Antibody variants against a thioredoxin domain-containing protein

The target is a thioredoxin domain-containing protein from Pseudomonadota: MNRRTFLITSTAAAVALPAFAGSIDYTPGLVDRHLAAGDTVFLDFTTQWCTTCNAQKRVLGKLKGQNPAYEQNIVFITVDYDDYRRDPLTVGLNIPRRSTLVALKGDKELGRIVAGTSTAQIQGLMDAALSASVA

The starting antibody Fv, numbered sequentially along each chain: VH: EVQLVQSGAEVKKPGASVKVSCKASGYTFTNHFMHWVRQAPGQGLEWIGGIDPENGDEVYRRKFQGRVTMTADTSTSTVYMELSSLRSEDTAVYYCARDSLEVILDVWGQGTLVTVSS VL: DVQVTQSPSSLSASVGDRVTITCRSSQSLDDGDGYYDLSWYLHKPGKAPQLLIYEASKRASGVPDRFSGSGSGTDFTLTISSLQPEDFATYYCMQRYRKTLTFGQGTKVEIK

Predicted starting complex, target first:
């Protein structure tokens, strides 16, 4: 199943952001809006030119390919750490560095990974998010 | 045993171009970025630019924009740096260096002396 | 562009001395959590540079305990607690900001 692009003619008022290219790019307020809507949110605090970040993205992509339920139930958001290092989201979550993954629902943090790249560790966080999303 | 092995020394005249190679082994080539750094005689280390071998994305220090091109060949695990319109000030040892998991230069090539003389 | 300035540009020291080298960046790296895109390298004539410290304070694999890094914001320090004969070299700090890397001008540590 190929989901890299979905270009559909739609009304301007009803155009959903393309979440299925792996992730939505963060803009201020985006996470708050999704959490208020009851969505489970998975944040990838990342930079360009970051080998650890890329290793994490490769694992995330593999896991999403193995289980479509992740993308069907979780809103994946990429936060550029260089651009948003001092943004209220980043500061408020006490994000310690690029290559930090965080899962959120409602007013709770479900877990985080700081610089970890193992499949087992990342799958554990994604599964926690998935479980929360269907509860 | 991560290794970066560079091509041999070059002697060039002003106005020519030079292309230095850096062959990587011991790791997954496309998982790491490659940077080029030089040291002219009596000077410090100077970053030239870098390349992402996975997709060919490049970044160059502003002073080298327009004179430098970096390419990567994934079939041979080799990065190339080409510097054109050479001047005597470009005489230096040129190093390739791997960008590690934490965006650091952890492994360096042995260096390539490029001499530009009339 | 980020500017990175080392101090001193050179120093003379004896085996066993404590050596301190500073690195000052024109761009603050401090976001209050201690993570910094700053590293330190050792470079000897005729050899490739060698990584010593990354993330301001973490020793690279195989680097002796006598090397330590510290600092925050714009000011960073490399300390060699007891200088050894093999430590006479030129030392560089390097900062990453976004895609770009910037080396300090270097500090030459010479035998007294």
């Amino acid at each position: 199943m190929n989901r890299r692009t979905f270009l559909i003619t739609s009304t301007a008022a009803a155009v959903a952001l393309p979440a299925f290219a792996g992730s939505i790019d963060y803009t201020p307020g985006l996470v708050d809006r999704h959490l208020a809507a009851g969505d489970t949110v998975f944040l990838d605090f990342t930079t360009q030119w970051c080998t650890t970040c890329n290793a994490q993205k490769r694992v995330l992509g593999k896991l999403k390919g193995q289980n479509p339920a992740y993308e069907q139930n979780i809103v994946f958001i990429t936060v550029d750490y260089d651009d948003y290092r001092r943004d209220p989201l980043t500061v408020g979550l006490n994000i310690p560095r690029r290559s930090t993954l965080v899962a959120l629902k409602g007013d709770k943090e479900l877990g985080r990974i700081v610089a970890g790249t193992s499949t087992a560790q990342i799958q554990g966080l994604m599964d926690a998010a998935l479980s929360a999303s269907v509860a | 045993e991560v290794q970066l092995v560079q091509s041999g020394a070059e002697v060039k005249k002003p106005g020519a171009s030079v292309k230095v190679s850096c062959k990587a082994s011991g790791y997954t080539f496309t998982n790491h970025f490659m940077h080029w750094v030089r040291q002219a005689p009596g000077q410090g280390l100077e970053w030239i630019g870098g390349i992402d071998p996975e997709n060919g994305d490049e970044v160059y220090r502003r002073k080298f924009q327009g004179r430098v091109t970096m390419t990567a060949d994934t079939s041979t695990s080799t990065v190339y740096m080409e510097l054109s319109s050479l001047r005597s000030e470009d005489t230096a040892v040129y190093y390739c260096a791997r960008d590690s998991l934490e965006v650091i230069l952890d492994v360096w090539g042995q260096g390539t002396l490029v001499t530009v003389s009339s | 562009d980020v500017q990175v300035t080392q101090s001193p540009s050179s120093l003379s020291a004896s085996v066993g001395d404590r050596v301190t080298i500073t690195c000052r960046s024109s761009q603050s790296l401090d976001d209050g959590d201690g993570y910094y895109d700053l590293s330190w390298y050792l470079h000897k004539p005729g050899k490739a540079p060698q990584l010593l410290i990354y993330e301001a304070s973490k020793r690279a694999s195989g680097v002796p305990d006598r090397f330590s890094g510290s600092g925050s914001g714009t000011d960073f320090t490399l300390t060699i607690s007891s200088l050894q004969p093999e430590d006479f070299a030129t030392y560089y700090c390097m900062q990453r900001y976004r895609k770009t890397l910037t080396f300090g001008q270097g500090t030459k540590v010479e035998i007294k």

All structures and binding outcomes here are computed estimates, and none has been tested in the laboratory.

1. What does heavy N31Y/G50I do to the starting design, where Asn31 lies against target Arg58 and hydrogen-bonds to it, and Gly50 only grazes target Trp49? The variant comes out ahead in the prediction and becomes the template, the design on which further replacements are made. Tyr31 keeps the Arg58 packing without the hydrogen bond, while Ile50 settles against Trp49, joined by heavy Asp52 and Asp57. Better burial of the large indole ring is a plausible reason, though neither replacement is tested alone.

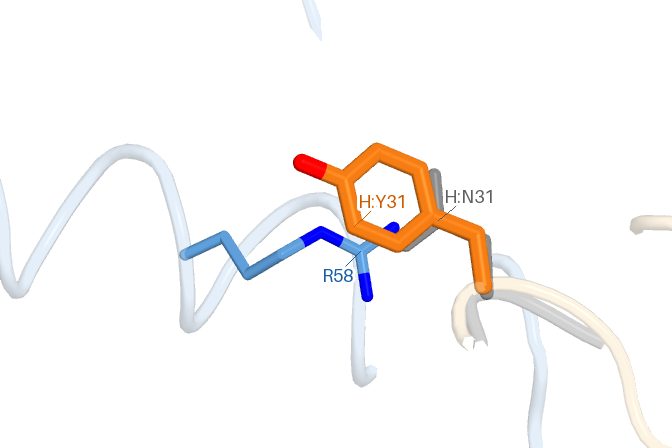
Heavy N31Y beside target Arg58, with the old side chain in gray, the new one in orange and the target in blue. Only one of the repeated predictions is pictured each time, with dashes for its possible hydrogen bonds; the text follows the consensus of the predictions, so the two can differ.

2. Heavy Asp99 hydrogen-bonds to target Thr51, and light Tyr35 has no lasting contact in the template, so how does heavy D99Q with light Y35W fare? It comes out about level, and the template stays. Gln99 retains the Thr51 bond and adds one to the backbone of target Trp49. Trp35 meets target Arg97 as light Tyr36 lets go of it, which may amount to an even trade.

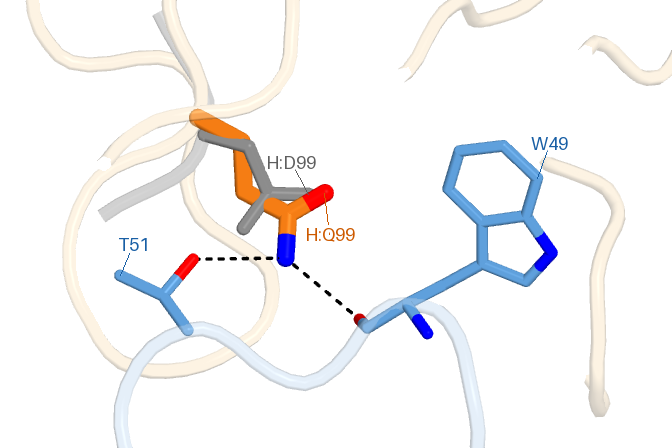
Heavy D99Q with target Trp49 and Thr51.

3. What follows from heavy S100L, at a serine that just brushes target Thr51? The prediction puts this variant behind. The Leu100 backbone hydrogen-bonds to Thr51, but light Asp31 and Asp33 lose bonds to target Arg85, and light Tyr36 leaves target Arg97. The bulkier side chain may shift the antibody at the light chain's expense.

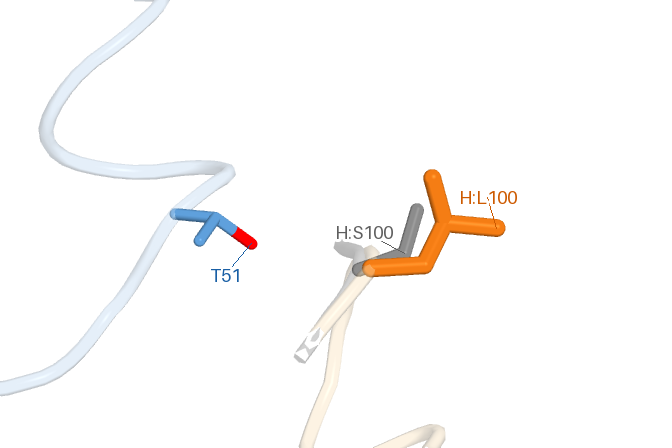
Heavy S100L next to target Thr51.

4. Light Tyr36 rests against target Arg97, so what happens with light Y36V? The variant falls behind the template. Valine makes no consistent contact, heavy Leu101 no longer packs against target Thr51, and light Asp31 loses its backbone bond to target Arg85. Light Tyr35 takes over at Arg97 without making up the loss, suggesting that Tyr36 also helps position the surrounding loops.

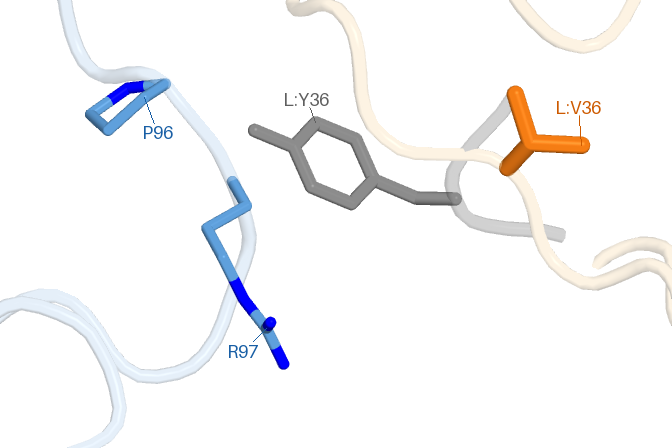
Light Y36V with target Pro96 and Arg97.

5. How does light R98K compare, given that the arginine lies against target Asp82, bonds to its backbone and forms a salt bridge with target Asp83? It comes out behind in the prediction. Lysine keeps the positive charge but none of these contacts, so the site probably depends on arginine's reach and its flat guanidinium group, which offers several hydrogen-bond donors.

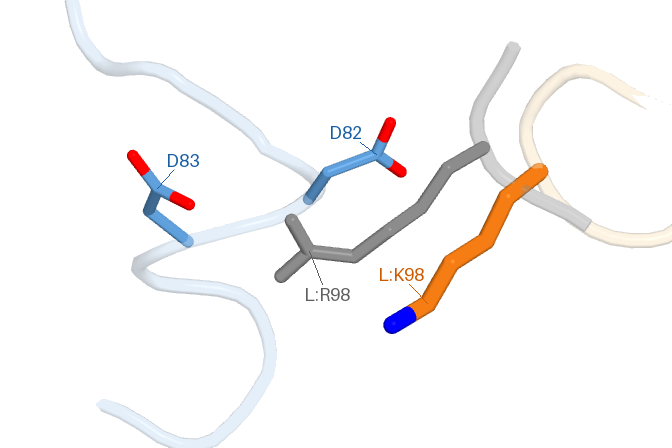
Light R98K with target Asp82 and Asp83.

6. What is the effect of light K99T, where the lysine leans on target Trp49? Predicted binding is essentially unchanged, and the template keeps its lysine. Threonine also touches Trp49, and the backbone of heavy Leu101 gains a hydrogen bond to target Thr52. The Trp49 contact seems to need neither lysine's length nor its charge.

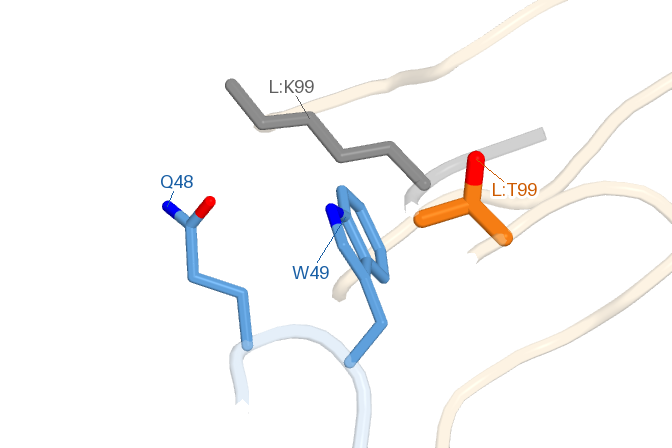
Light K99T near target Gln48 and Trp49.

7. With heavy Phe33 covering target Trp49, Cys50 and Thr51, and heavy Asp99 bonded to Thr51, where does heavy F33D/D99E land? It lands far behind in the prediction. The antibody docks differently, with Asp33 forming a salt bridge to target Arg98 and Glu99 to target Arg85. Trading an aromatic ring for a charge may undo the original fit, although the two effects cannot be separated here.

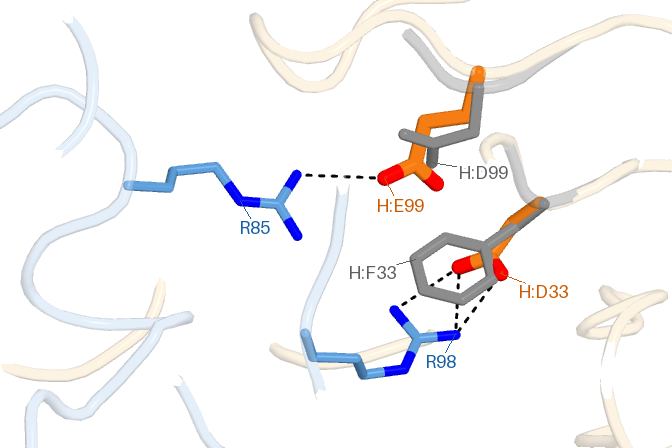
Heavy F33D/D99E with target Arg85 and Arg98, the old binder overlaid on the new pose.

8. What about light G32Y/Y35F, where Gly32 skims target Arg85 and Tyr35 has no regular partner? The result is roughly a tie, so neither replacement is kept. Tyr32 reaches target Val91, Phe35 lies against target Arg97 and Arg98, and light Asp31 pairs with target Arg86. These gains may be cancelled by lost salt bridges, from heavy Glu102 to Arg97 and light Asp33 to Arg85, and by light Tyr36 leaving Arg97.

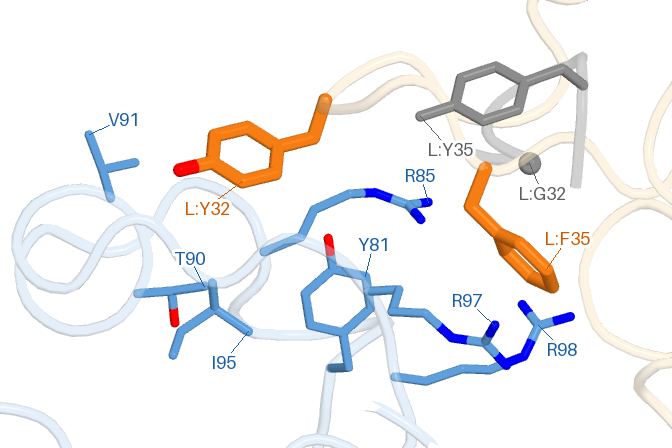
Light G32Y/Y35F near target Arg85, Val91, Arg97 and Arg98, the old binder overlaid on the new pose.

9. What does heavy F33L do at the ring that spans target Trp49, Cys50 and Thr51? This variant comes out far behind. No reliable binding arrangement emerges, so no new contacts can be assigned. Since leucine is also hydrophobic, the broad, flat shape of phenylalanine is probably what matters, which fits variant 7 too.

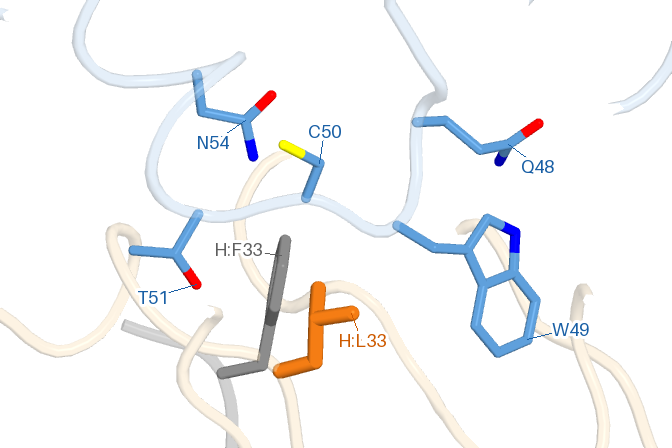
Heavy F33L with target residues including Trp49, Cys50 and Thr51.

10. Heavy Glu102 lies against target Arg97 and forms a salt bridge with it, so how does heavy E102N turn out? It moves ahead in the prediction and becomes the template. Asn102 hydrogen-bonds to Arg97 and nestles against target Thr52, bonding to it through both backbone and side chain. The shorter, neutral amide appears to serve both neighbors well enough to outweigh the lost charge pair.

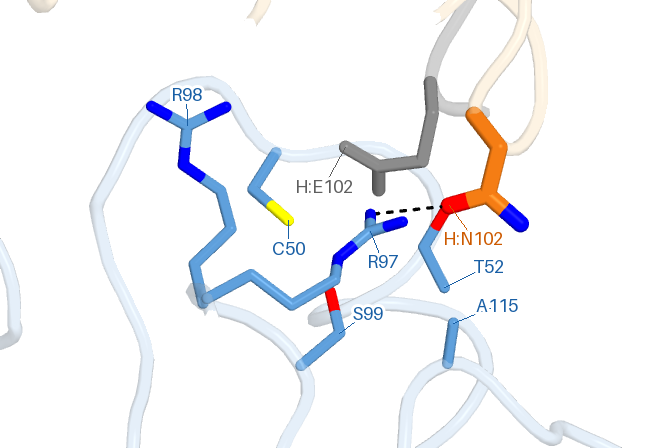
Heavy E102N among target residues including Thr52, Arg97 and Ala115.

11. What comes of heavy L101I with light L29F, when Leu101 touches target Thr51 and Leu29 has no sustained contact? The pair comes out ahead, and both replacements enter the template. Ile101 now sits against target Thr52 and Ala55, while Phe29 still finds no steady partner. Isoleucine's branching near the backbone may suit this helical surface, but an indirect contribution from Phe29 cannot be excluded.

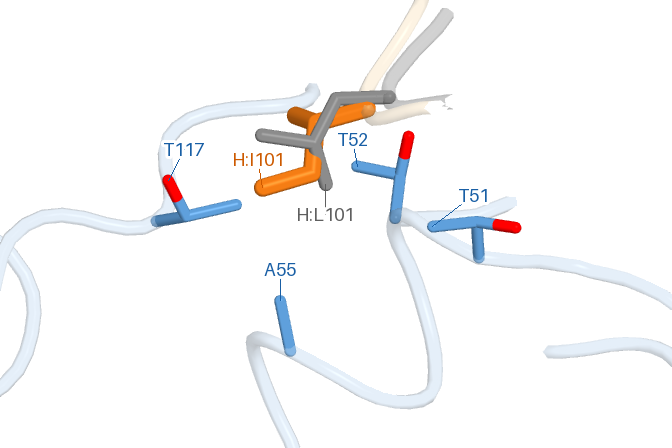
Heavy L101I with target Thr51, Thr52, Ala55 and Thr117.

12. How does heavy I101Q with light K99Y perform, given that Ile101 contacts target Thr52 and Ala55, and Lys99 contacts target Trp49? The prediction places it far behind. Tyr99 stays on Trp49, but Gln101 moves to target Thr51, packing there and bonding through its own backbone. Heavy His32 leaves Thr51, and heavy Asn102 loses its Thr52 packing and a bond to the backbone of target Ala115. Lost nonpolar contact at heavy 101 is a possible cause, though Tyr99 may contribute.

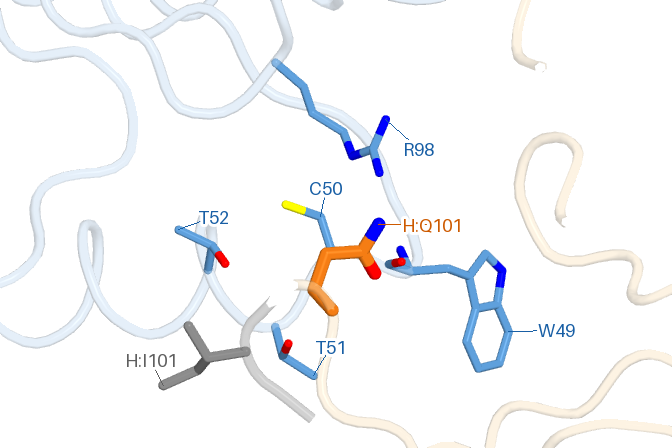
Heavy I101Q near target Trp49, Thr51 and Thr52, the old binder overlaid on the new pose.

13. Light Gly32 has no stable contact in this template, so what does light G32T bring? The variant finishes about even and is not carried forward. Thr32 only grazes target Tyr81 and Arg85, light Tyr35 replaces Tyr36 against target Arg97, and light Asp33 is no longer near the like-charged target Asp82. Such marginal or exchanged contacts probably count for little.

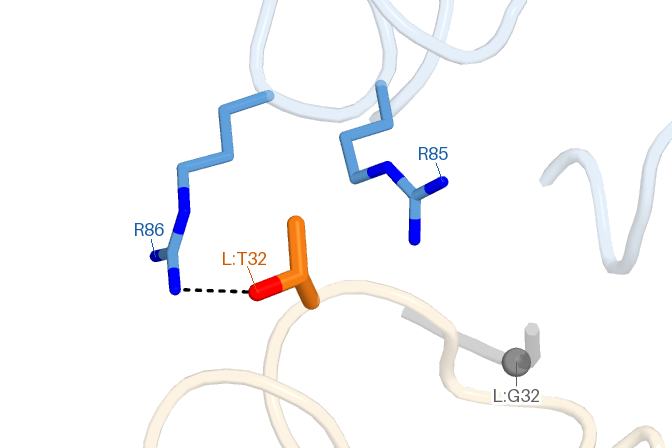
Light G32T with target Arg85 and Arg86, the old binder overlaid on the new pose.

14. With heavy His32 against target Thr51 and light Tyr36 against target Arg97, what results from heavy H32L plus light Y36D? The variant comes out behind the template. Leu32 still meets Thr51, as heavy Ser100 and Ile101 now do, but heavy Asp99 loses its bond there. Asp36 does not engage Arg97 despite the opposite charge, and light Asp31 loses its salt bridge to target Arg85. Removing the tyrosine is a plausible cause in view of variant 4, but it is not isolated here.

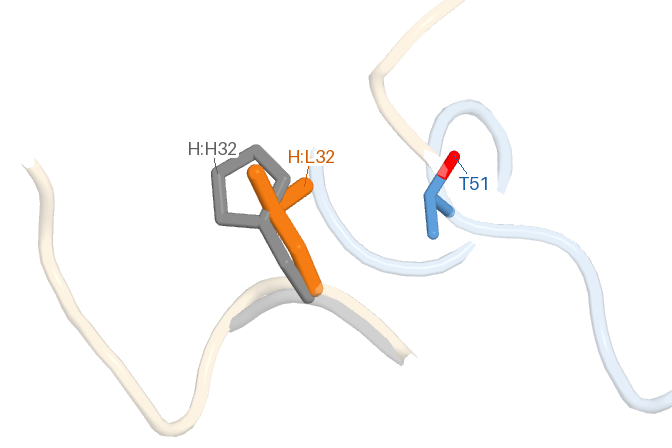
Heavy H32L beside target Thr51.

15. What does heavy I101N do where isoleucine rests on target Thr52 and Ala55? It trails far behind in the prediction. Asn101 hydrogen-bonds to target Arg98 and, through its backbone, to target Thr51. Meanwhile heavy His32 and Asp99 lose their Thr51 contacts, and heavy Asn102 its backbone bond to Thr52. New polar bonds apparently cannot substitute for a nonpolar side chain that seats the loop on the helix.

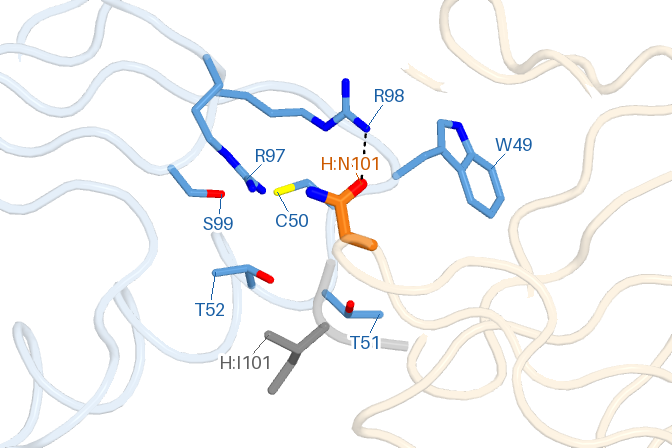
Heavy I101N near target Thr51, Thr52 and Arg98, the old binder overlaid on the new pose.

16. Heavy Val59 sits against target Trp49, so how does heavy V59N compare? It comes out neither clearly ahead nor behind, and valine stays in the template. Asn59 packs against the same ring, suggesting that this position accepts a polar side chain of similar size.

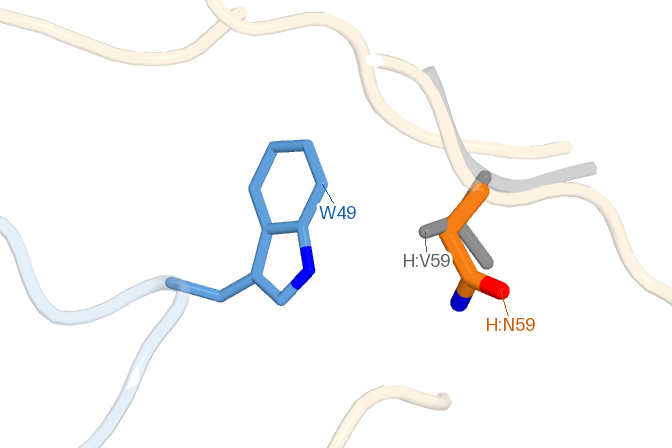
Heavy V59N beside target Trp49.

The best design overall is variant 11, which carries heavy N31Y/G50I/L101I/E102N and light L29F and comes out far ahead of the start in the prediction: VH: EVQLVQSGAEVKKPGASVKVSCKASGYTFTYHFMHWVRQAPGQGLEWIGIIDPENGDEVYRRKFQGRVTMTADTSTSTVYMELSSLRSEDTAVYYCARDSINVILDVWGQGTLVTVSS VL: DVQVTQSPSSLSASVGDRVTITCRSSQSFDDGDGYYDLSWYLHKPGKAPQLLIYEASKRASGVPDRFSGSGSGTDFTLTISSLQPEDFATYYCMQRYRKTLTFGQGTKVEIK

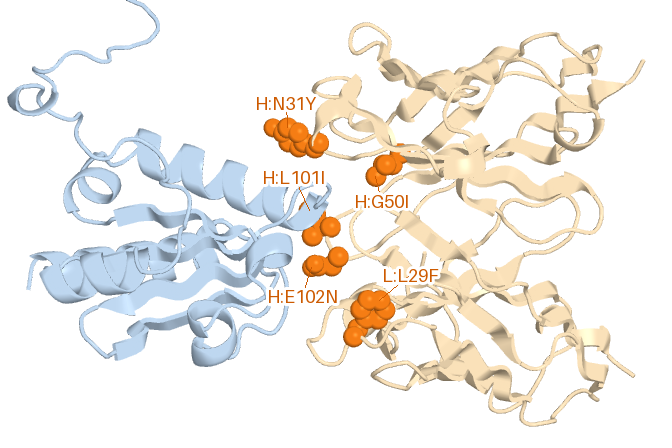
The final complex, with the target in pale blue, the binder in pale orange and side chains that differ from the start as orange spheres.

What does this target want from a binder? The predictions favor close heavy-chain packing around target Trp49, Cys50 and the helix from Thr51 to Ala55. That means an aromatic ring at heavy 33, a branched nonpolar side chain at heavy 101, and a short amide at heavy 102 that bonds to target Thr52 and Arg97. Heavy Ile50 against Trp49 and heavy Tyr31 against target Arg58 are favored as a pair.

On the light chain, the predictions prefer tyrosine at 36, beside target Arg97, and arginine at 98, beside target Asp82. Light Asp31, Asp33, Asp37 and Glu55 form modeled salt bridges with target arginines, though no variant tests them. Light 32, 35 and 99 and heavy 59 tolerate some replacements without predicted gain. The changes to avoid are removing the ring at heavy 33 or light 36, making heavy 101 polar, enlarging heavy Ser100 to leucine, and treating lysine as equivalent to light Arg98.